# Mutating a nanobody against a dinitrogenase cofactor biosynthesis domain

The target was a dinitrogenase iron-molybdenum cofactor biosynthesis domain-containing protein from Campylobacterota.

Target sequence: MVVVIPVNNDNLEEAKITSFNDANFFLFLTLSTGAKIENYKFKKSFQDEMFDYIVVNNKNEELDEVFELGARALLARKNMYVEDIVEAIMFSELDEII

Starting nanobody, numbered sequentially: QVQLQESGGGLVQAGGSLTLSCAVSGLPPRIRAVGWFRQAPGKEREFVAAIRIRSGRTYYTDSVKGRFTISRDNAKNTVFLQMNSLKPEDTAVYYCAATTELLFVNFTDEEDYNYWGQGTQVTVSS

Here is the predicted structure of the unmutated complex.
Amino acid sequence: MVVVIPVNNDNLEEAKITSFNDANFFLFLTLSTGAKIENYKFKKSFQDEMFDYIVVNNKNEELDEVFELGARALLARKNMYVEDIVEAIMFSELDEII
Amino acid sequence: QVQLQESGGGLVQAGGSLTLSCAVSGLPPRIRAVGWFRQAPGKEREFVAAIRIRSGRTYYTDSVKGRFTISRDNAKNTVFLQMNSLKPEDTAVYYCAATTELLFVNFTDEEDYNYWGQGTQVTVSS
């Protein structure tokens, strides 16, 4: 499963979710069964590579392009660390935006 | 190098209480979670409880739910296991363990814990 998170920096341990406009990077996480990180990379945009979900910090984010790419969107709280977002995904605590 | 030191073990009557402590010291890498495991004589080591350090989320094996509470000291690198309503079957060597894995899912799997203490004996008499 590939999850994308817009983040403020390229340090996986300290990165926090942002809006699309405030993102310095888009983090691509490859998660195994059980949500262990198998691989990760930081990119400048999310359009160039396939993914299953994008995580957003606010329900008013512009998601038309995400849905056109065939991906889905999950809602996190503002300022969450990557670690906390992956844990929330593991426990199905993030609501999907349709 | 991370070091773990358990304390608080001892002898207690059935129905009694003990608090175990796990002090974490040494140069980090960053500790993500701390767990407690126990091993009774002649048995495999089994998961008891765990806490994720950043989120504070806790996990318990079924046989200790409602009796044991895992917690952390906000100020220091110390994790506690409060054990209430102790039973003779709780008799074991209790180990604390820590993981530095950025993410892990299986808190019950001892293979995911990179650092281990030496253990502290808990004995519950009838």
């Amino acid at each position: 499963m590939v999850v994308v998170i817009p983040v403020n920096n390229d340090n996986l341990e300290e990165a926090k979710i942002t809006s699309f406009n405030d993102a310095n990077f888009f983090l691509f996480l490859t998660l195994s069964t059980g949500a262990k990180i198998e691989n990760y990379k930081f990119k400048k945009s999310f359009q160039d590579e396939m993914f299953d979900y994008i995580v957003v910090n606010n329900k008013n984010e512009e998601l038309d392009e995400v849905f056109e790419l065939g991906a889905r969107a999950l809602l996190a709280r503002k300022n969450m660390y990557v670690e906390d977002i992956v844990e929330a995904i593991m426990f199905s605590e993030l609501d999907e935006i349709i | 190098q991370v070091q773990l030191q358990e304390s608080g073990g001892g002898l207690v009557q059935a129905g009694g209480s003990l608090t175990l402590s796990c002090a974490v010291s040494g140069l980090p890498p960053r500790i993500r979670a701390v767990g407690w495991f126990r091993q009774a004589p002649g048995k495999e080591r089994e998961f008891v409880a765990a806490i994720r350090i950043r989120s504070g989320r806790t996990y318990y094996t079924d046989s200790v739910k409602g009796r044991f509470t895992i917690s952390r000291d906000n100020a220091k690198n110390t994790v506690f296991l409060q054990m209430n309503s102790l039973k003779p079957e709780d008799t074991a060597v209790y180990y604390c363990a820590a993981t530095t894995e950025l993410l892990f899912v299986n808190f019950t799997d001892e293979e995911d814990y990179n650092y281990w203490g030496q253990g502290t004996q808990v004995t519950v008499s009838s």

All structures came from a model, and the effects on binding were predicted from them rather than measured.

## Design 1: R54->G + Y59->F

In the binder's CDR2, R54 lay against target Y81 and formed a salt bridge with E83. Binder Y59 hydrogen-bonded to target E87 and touched F91.

The pair brought a predicted loss, so the starting nanobody remained the reference. The model could not place the variant reliably. Losing polar contacts with both glutamates was a plausible cause, though neither mutation could be blamed alone.

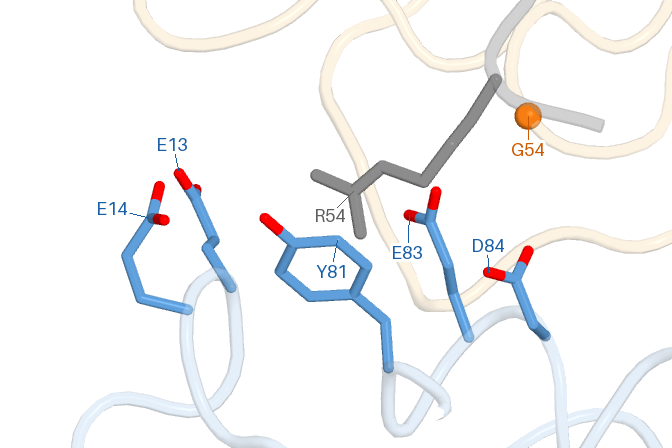
R54->G near target Y81 and E83, with the old side chain gray, the new one orange and target residues blue. Throughout, dashed lines are the polar contacts of just the one model drawn; the text follows the consensus of the predictions, so the two can differ.

## Design 2: R32->L + S55->D + L102->W + F104->Y

Binder R32 paired with target E13 and E83, S55 hydrogen-bonded to target E87, and L102 touched target L12. Binder F104 had no steady partner.

This design underperformed in silico, and its placement was uncertain. Aspartate may have repelled E87, or tryptophan may have been too bulky beside L12.

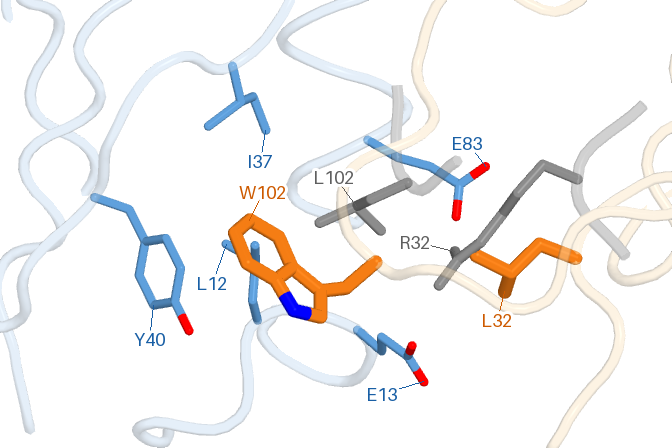
L102->W and R32->L near target L12, E13 and E83.

## Design 3: R30->W + L103->T

Binder R30 only grazed target E13, while L103 in CDR3 nestled against target I37, E83 and V86.

The variant scored below the reference and gave no dependable pose. Threonine, smaller and more polar than leucine, may have covered that largely nonpolar patch poorly.

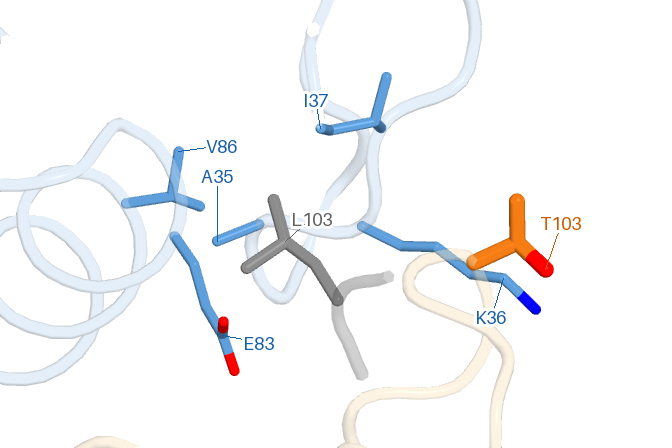
L103->T near target I37, E83 and V86, with the variant laid onto the earlier design's pose.

## Design 4: R32->K + A33->F + L102->F + F107->P

Binder R32 formed salt bridges with target E13 and E83, and L102 touched target L12. Binder A33 and F107 made no lasting contact.

The prediction was essentially unchanged, and the reference stayed. K32 kept the E83 bridge, F102 leaned on E83, P107 brushed target M90, and F33 found no partner. Binder R52 gained a bridge to target D84, while V105 lost target M90. These shifts may have offset one another.

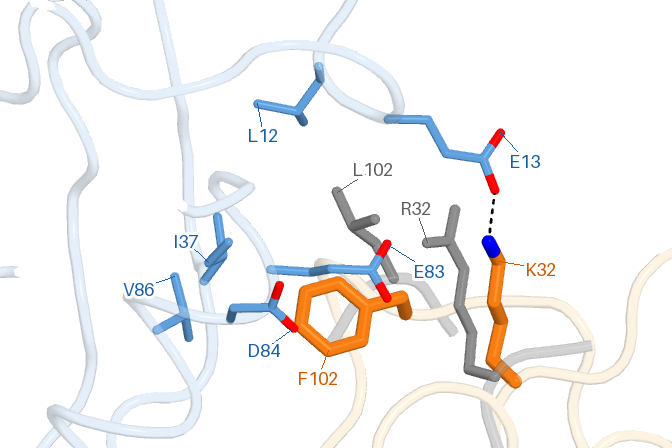
L102->F and R32->K near target L12, E13 and E83.

## Design 5: R52->M + S55->K

Binder R52 formed salt bridges with target E83 and E87, and S55 hydrogen-bonded to the latter.

By the model, this variant was less likely to bind. No clear pose emerged to show why, but a lysine at position 55 apparently could not make up for the combined changes beside E87.

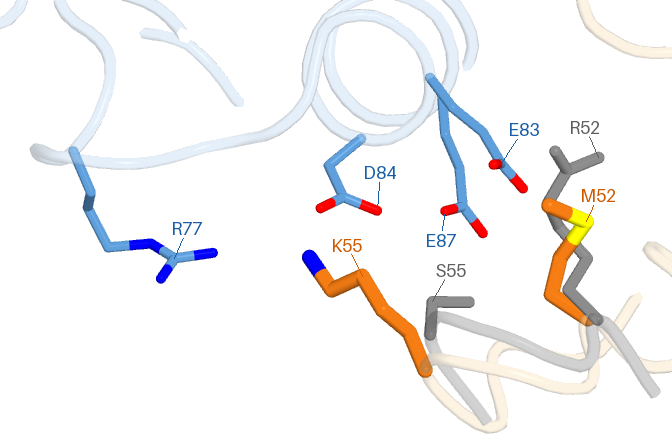
R52->M and S55->K near target E83, D84 and E87.

## Design 6: R57->K + F107->Y

Binder R57 rested on target E87 and F91 and paired its charge with E87 and E93. Binder F107 had no consistent contact.

The change was computed to be unfavorable, with the interface unresolved. Lysine preserved the charge, so arginine's reach and flat guanidinium group may have mattered, although the tyrosine could also have contributed.

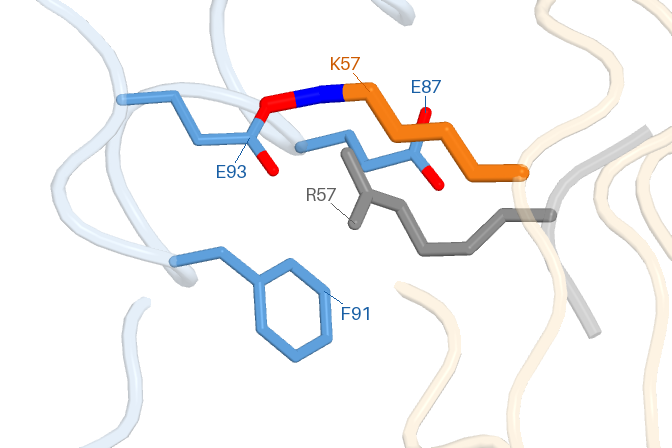
R57->K near target E87, F91 and E93.

## Design 7: R52->L + V105->L

Binder R52 bridged to target E83 and E87, and V105 sat against target A35 and M90.

The design scored about level with the reference and was not kept. L52 still touched E87, L105 contacted target A35 and V86, and binder F107 reached M90, while binder Y59 lost its hydrogen bond. Either the R52 salt bridges were dispensable here or new packing compensated.

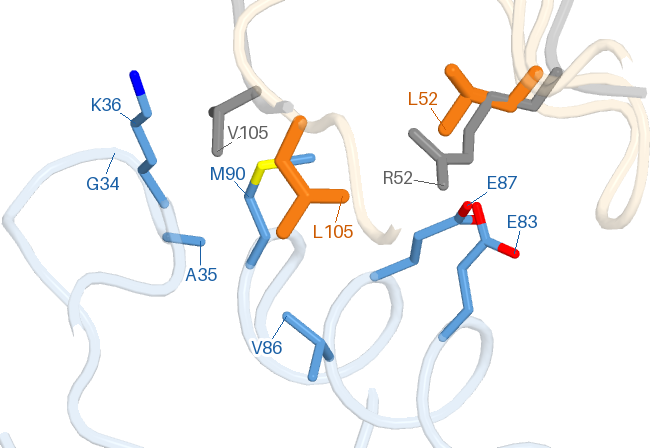
V105->L and R52->L near target A35, V86 and E87.

## Design 8: R32->L + V105->I

In CDR1, R32 paired with target E13 and E83. In CDR3, V105 touched target A35 and M90.

A predicted gain made this the new reference. L32 lay against E83, while I105 only skimmed target K36. Binder R30 hydrogen-bonded to the E13 backbone, and binder L102 gained a bond from its own backbone to E13 and contact with target I37. Binder Y59 lost its bond to target E87. The benefit may have come from the loops settling differently.

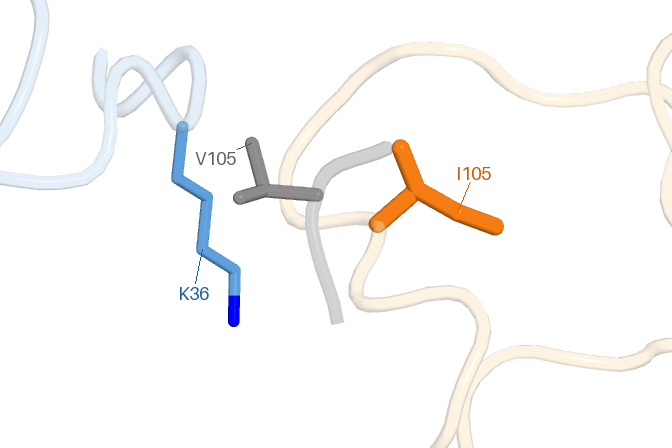
V105->I near target K36, with the old binder laid onto the new pose.

## Design 9: S55->N + R57->W

Binder S55 hydrogen-bonded to target E87, and R57 engaged target E87, F91 and E93.

The predicted loss was large, and no trustworthy pose remained. Tryptophan could in principle stack on F91, but it could not replace arginine's salt bridges, a likely part of the cost.

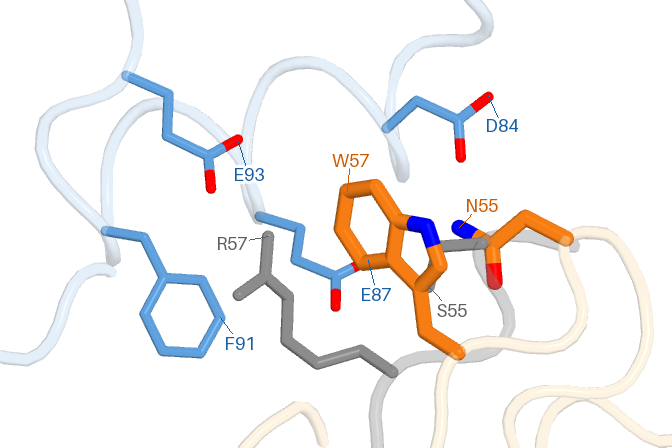
R57->W and S55->N near target E87, F91 and E93.

## Design 10: R52->H + R54->W + Y59->I + E101->K

Binder R52 paired with target E83 and E87, while R54 bridged to E83 and touched target Y81 and D84. Binder Y59 rested on target F91, and E101 grazed target E13.

This variant scored far below the reference and could not be positioned confidently. Removing both arginines probably left the acidic helix poorly matched in charge.

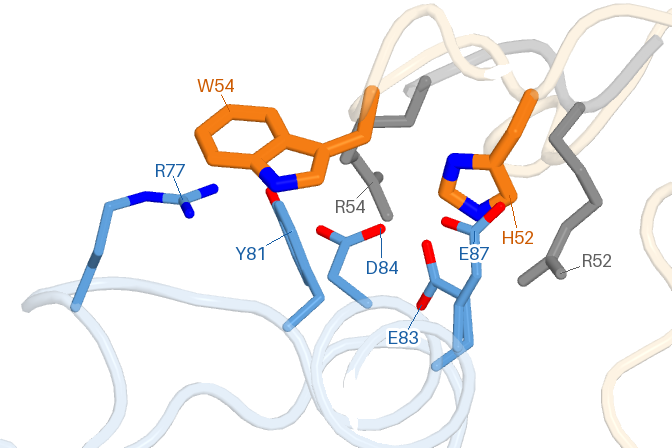
R54->W and R52->H near target Y81, E83 and E87.

## Design 11: Y59->F + E101->R + F104->S + N106->T

Binder Y59 contacted target F91, while E101 and N106 brushed target E13 and K36, respectively. Binder F104 touched target E38 and hydrogen-bonded through its backbone to target K36 and I37.

The design outperformed the reference in silico by a wide margin and replaced it. F59 kept F91, R101 still only brushed E13, S104 lay against K36, and T106 skimmed target G34. Binder L103 and I105 gained backbone-to-backbone hydrogen bonds with target I37 and A35, and R52 bridged to target D84, though binder L32 and L103 lost some packing. Better pairing of CDR3 with the target strand may explain the gain, which no single mutation could claim.

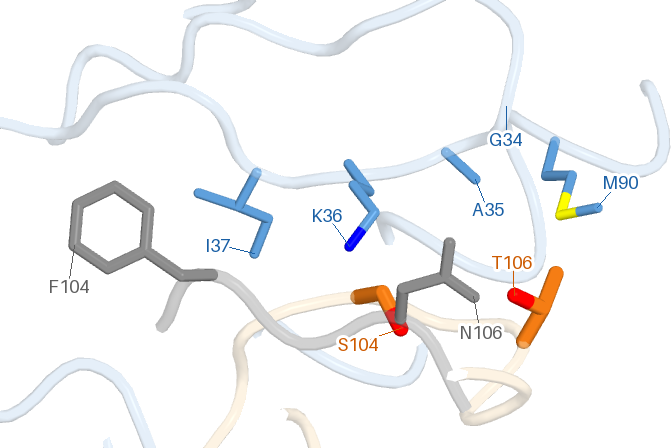
F104->S and N106->T near target G34, K36 and I37, with the old binder laid onto the new pose.

## Design 12: S55->T + F107->G

Binder S55 hydrogen-bonded to target E87, whereas F107 lacked a stable partner.

The pair was computed to be favorable and was carried forward. T55 kept the bond and added packing against E87. Binder L32 gained target E13 and E83, and L102 gained target V82, while R52 let go of target D84 and E87. Threonine's extra methyl may have improved the fit, or glycine may have let CDR3 relax.

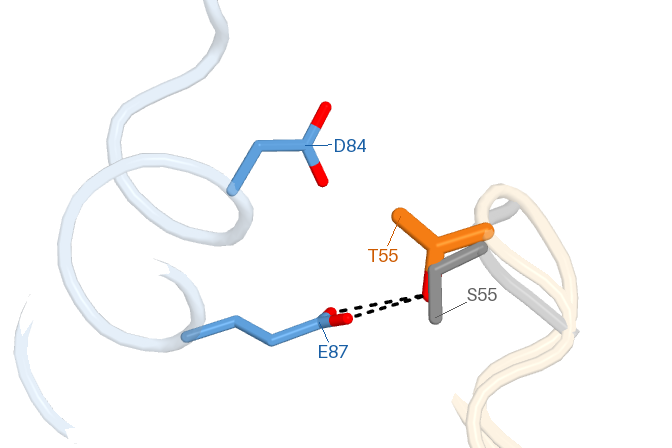
S55->T near target D84 and E87.

## Design 13: L32->F + R57->E + F59->S + S104->F

Binder L32 touched target E13 and E83, and S104 touched target K36. Binder R57 and F59 both met target F91, with R57 also bridging to target E87 and E93.

The model rated this design far less likely to bind and found no convincing pose. Glutamate at 57 probably repelled the former partners of R57, and serine at 59 offered little to cover F91.

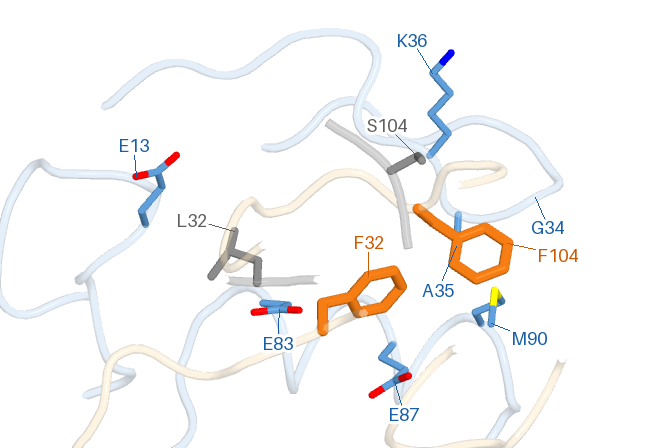
S104->F and L32->F near target E13, K36 and E83.

## Design 14: R30->S + L32->R + L103->T + I105->V

By now binder R30 engaged target E13, E14, Y81 and E83, with L32 also touching E13 and E83. Binder L103 paired with the backbone of target I37, and I105 covered target A35, V86, E87 and M90.

A large predicted loss followed, with no reliable structure. Losing the R30 salt bridges and shrinking the nonpolar CDR3 side chains were both plausible causes.

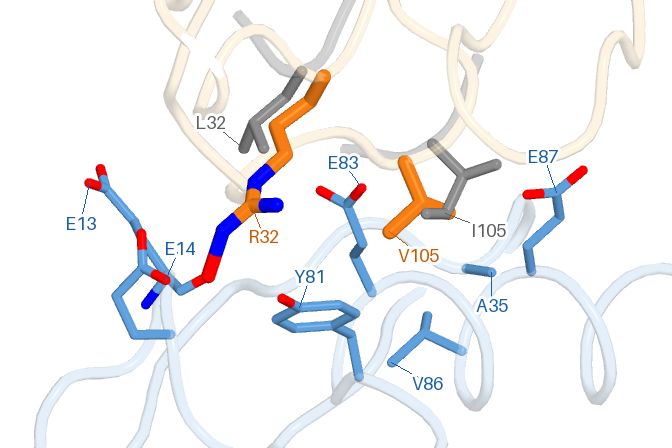
I105->V and L32->R near target E13, A35, E83 and V86.

## Design 15: R52->K + R101->G

Binder R52 lay against target E83 in a salt bridge, and R101 scarcely reached target E13.

The variant underperformed badly in silico and had no settled pose. The contacts did not explain so large an effect, especially as leucine at 52 had been tolerated in design 7, in a different background.

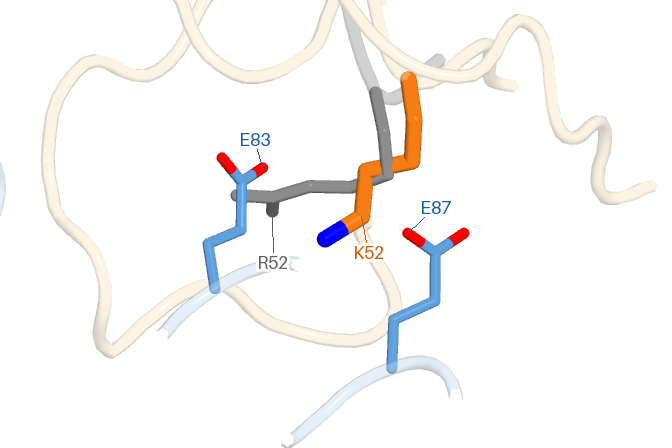
R52->K near target E83 and E87.

## Design 16: L32->F + S104->P

Binder L32 sat against target E13 and E83, and S104 against target K36.

These mutations were computed to be strongly unfavorable, leaving the binding mode uncertain. Proline, which restricts the backbone and lacks an amide hydrogen, may have disrupted the neighboring strand pairing. Phenylalanine may also have crowded position 32.

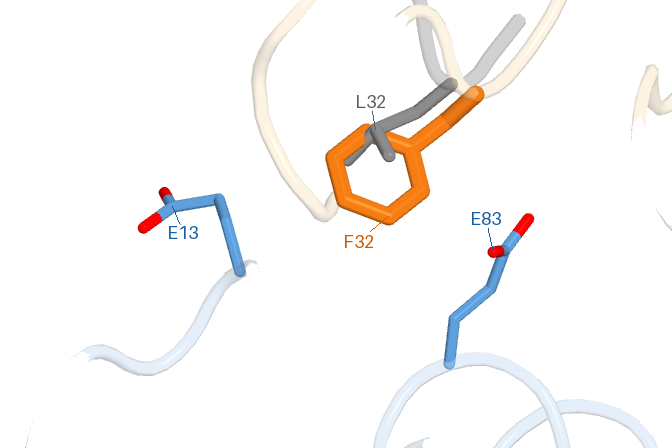
L32->F near target E13 and E83.

## Design 17: L32->H + I105->V

Binder L32 contacted target E13 and E83, while I105 spanned target A35, V86, E87 and M90.

The design scored far below the reference. H32 touched and hydrogen-bonded to E83 but lost E13, and V105 no longer reached A35. Binder R30 lost its bridge to target E14, and L102 its packing on target E13. New bridges from binder D109 and D112 to target K36 apparently did not offset this loosening.

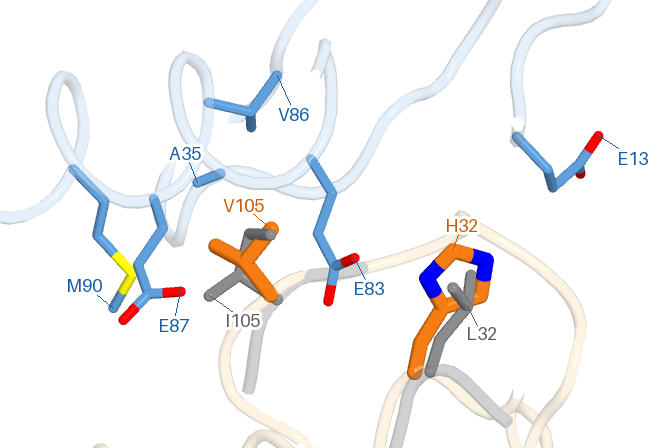
I105->V and L32->H near target E13, A35 and E83.

## What the target wants from a binder

Design 12 was the best overall, scoring far above the start with a confidently modelled interface. It carried R32->L + S55->T + Y59->F + E101->R + F104->S + V105->I + N106->T + F107->G.

Final sequence: QVQLQESGGGLVQAGGSLTLSCAVSGLPPRILAVGWFRQAPGKEREFVAAIRIRTGRTFYTDSVKGRFTISRDNAKNTVFLQMNSLKPEDTAVYYCAATTRLLSITGTDEEDYNYWGQGTQVTVSS

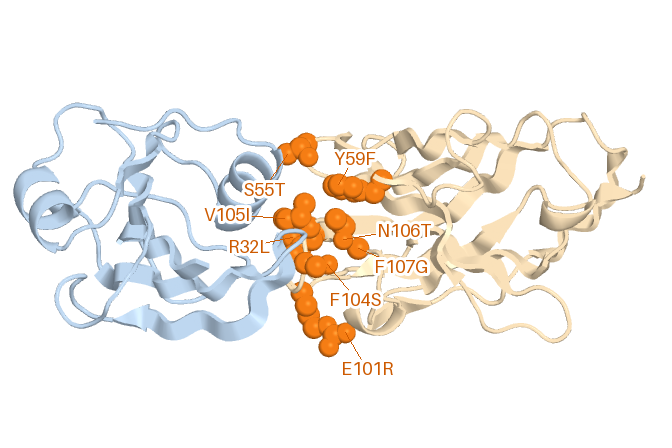
The final complex, with the target pale blue, the binder pale orange and side chains that differ from the start as orange spheres.

The predictions favored arginines facing the acidic surface: binder R30 for target E14 and E83, R52 for E83, R54 for D84, and R57 for E87 and E93. Positive charge was not needed everywhere, since the best designs had leucine at binder position 32. A small hydroxyl side chain at 55 suited target E87, and an aromatic ring at 59 suited target F91.

In CDR3, the model favored nonpolar packing alongside backbone pairing. Binder L102 contacted target L12, I37 and V82, I105 covered target A35, V86 and M90, and T106 also met M90. Binder L103 paired with the backbone of target I37, with a small S104 beside target K36.

The predictions argued against replacing binder R30, R54 or R57, putting a ring at 32 or a charge at 55, and placing threonine at 103 or proline at 104. Because every design combined mutations, each of these preferences remains an inference.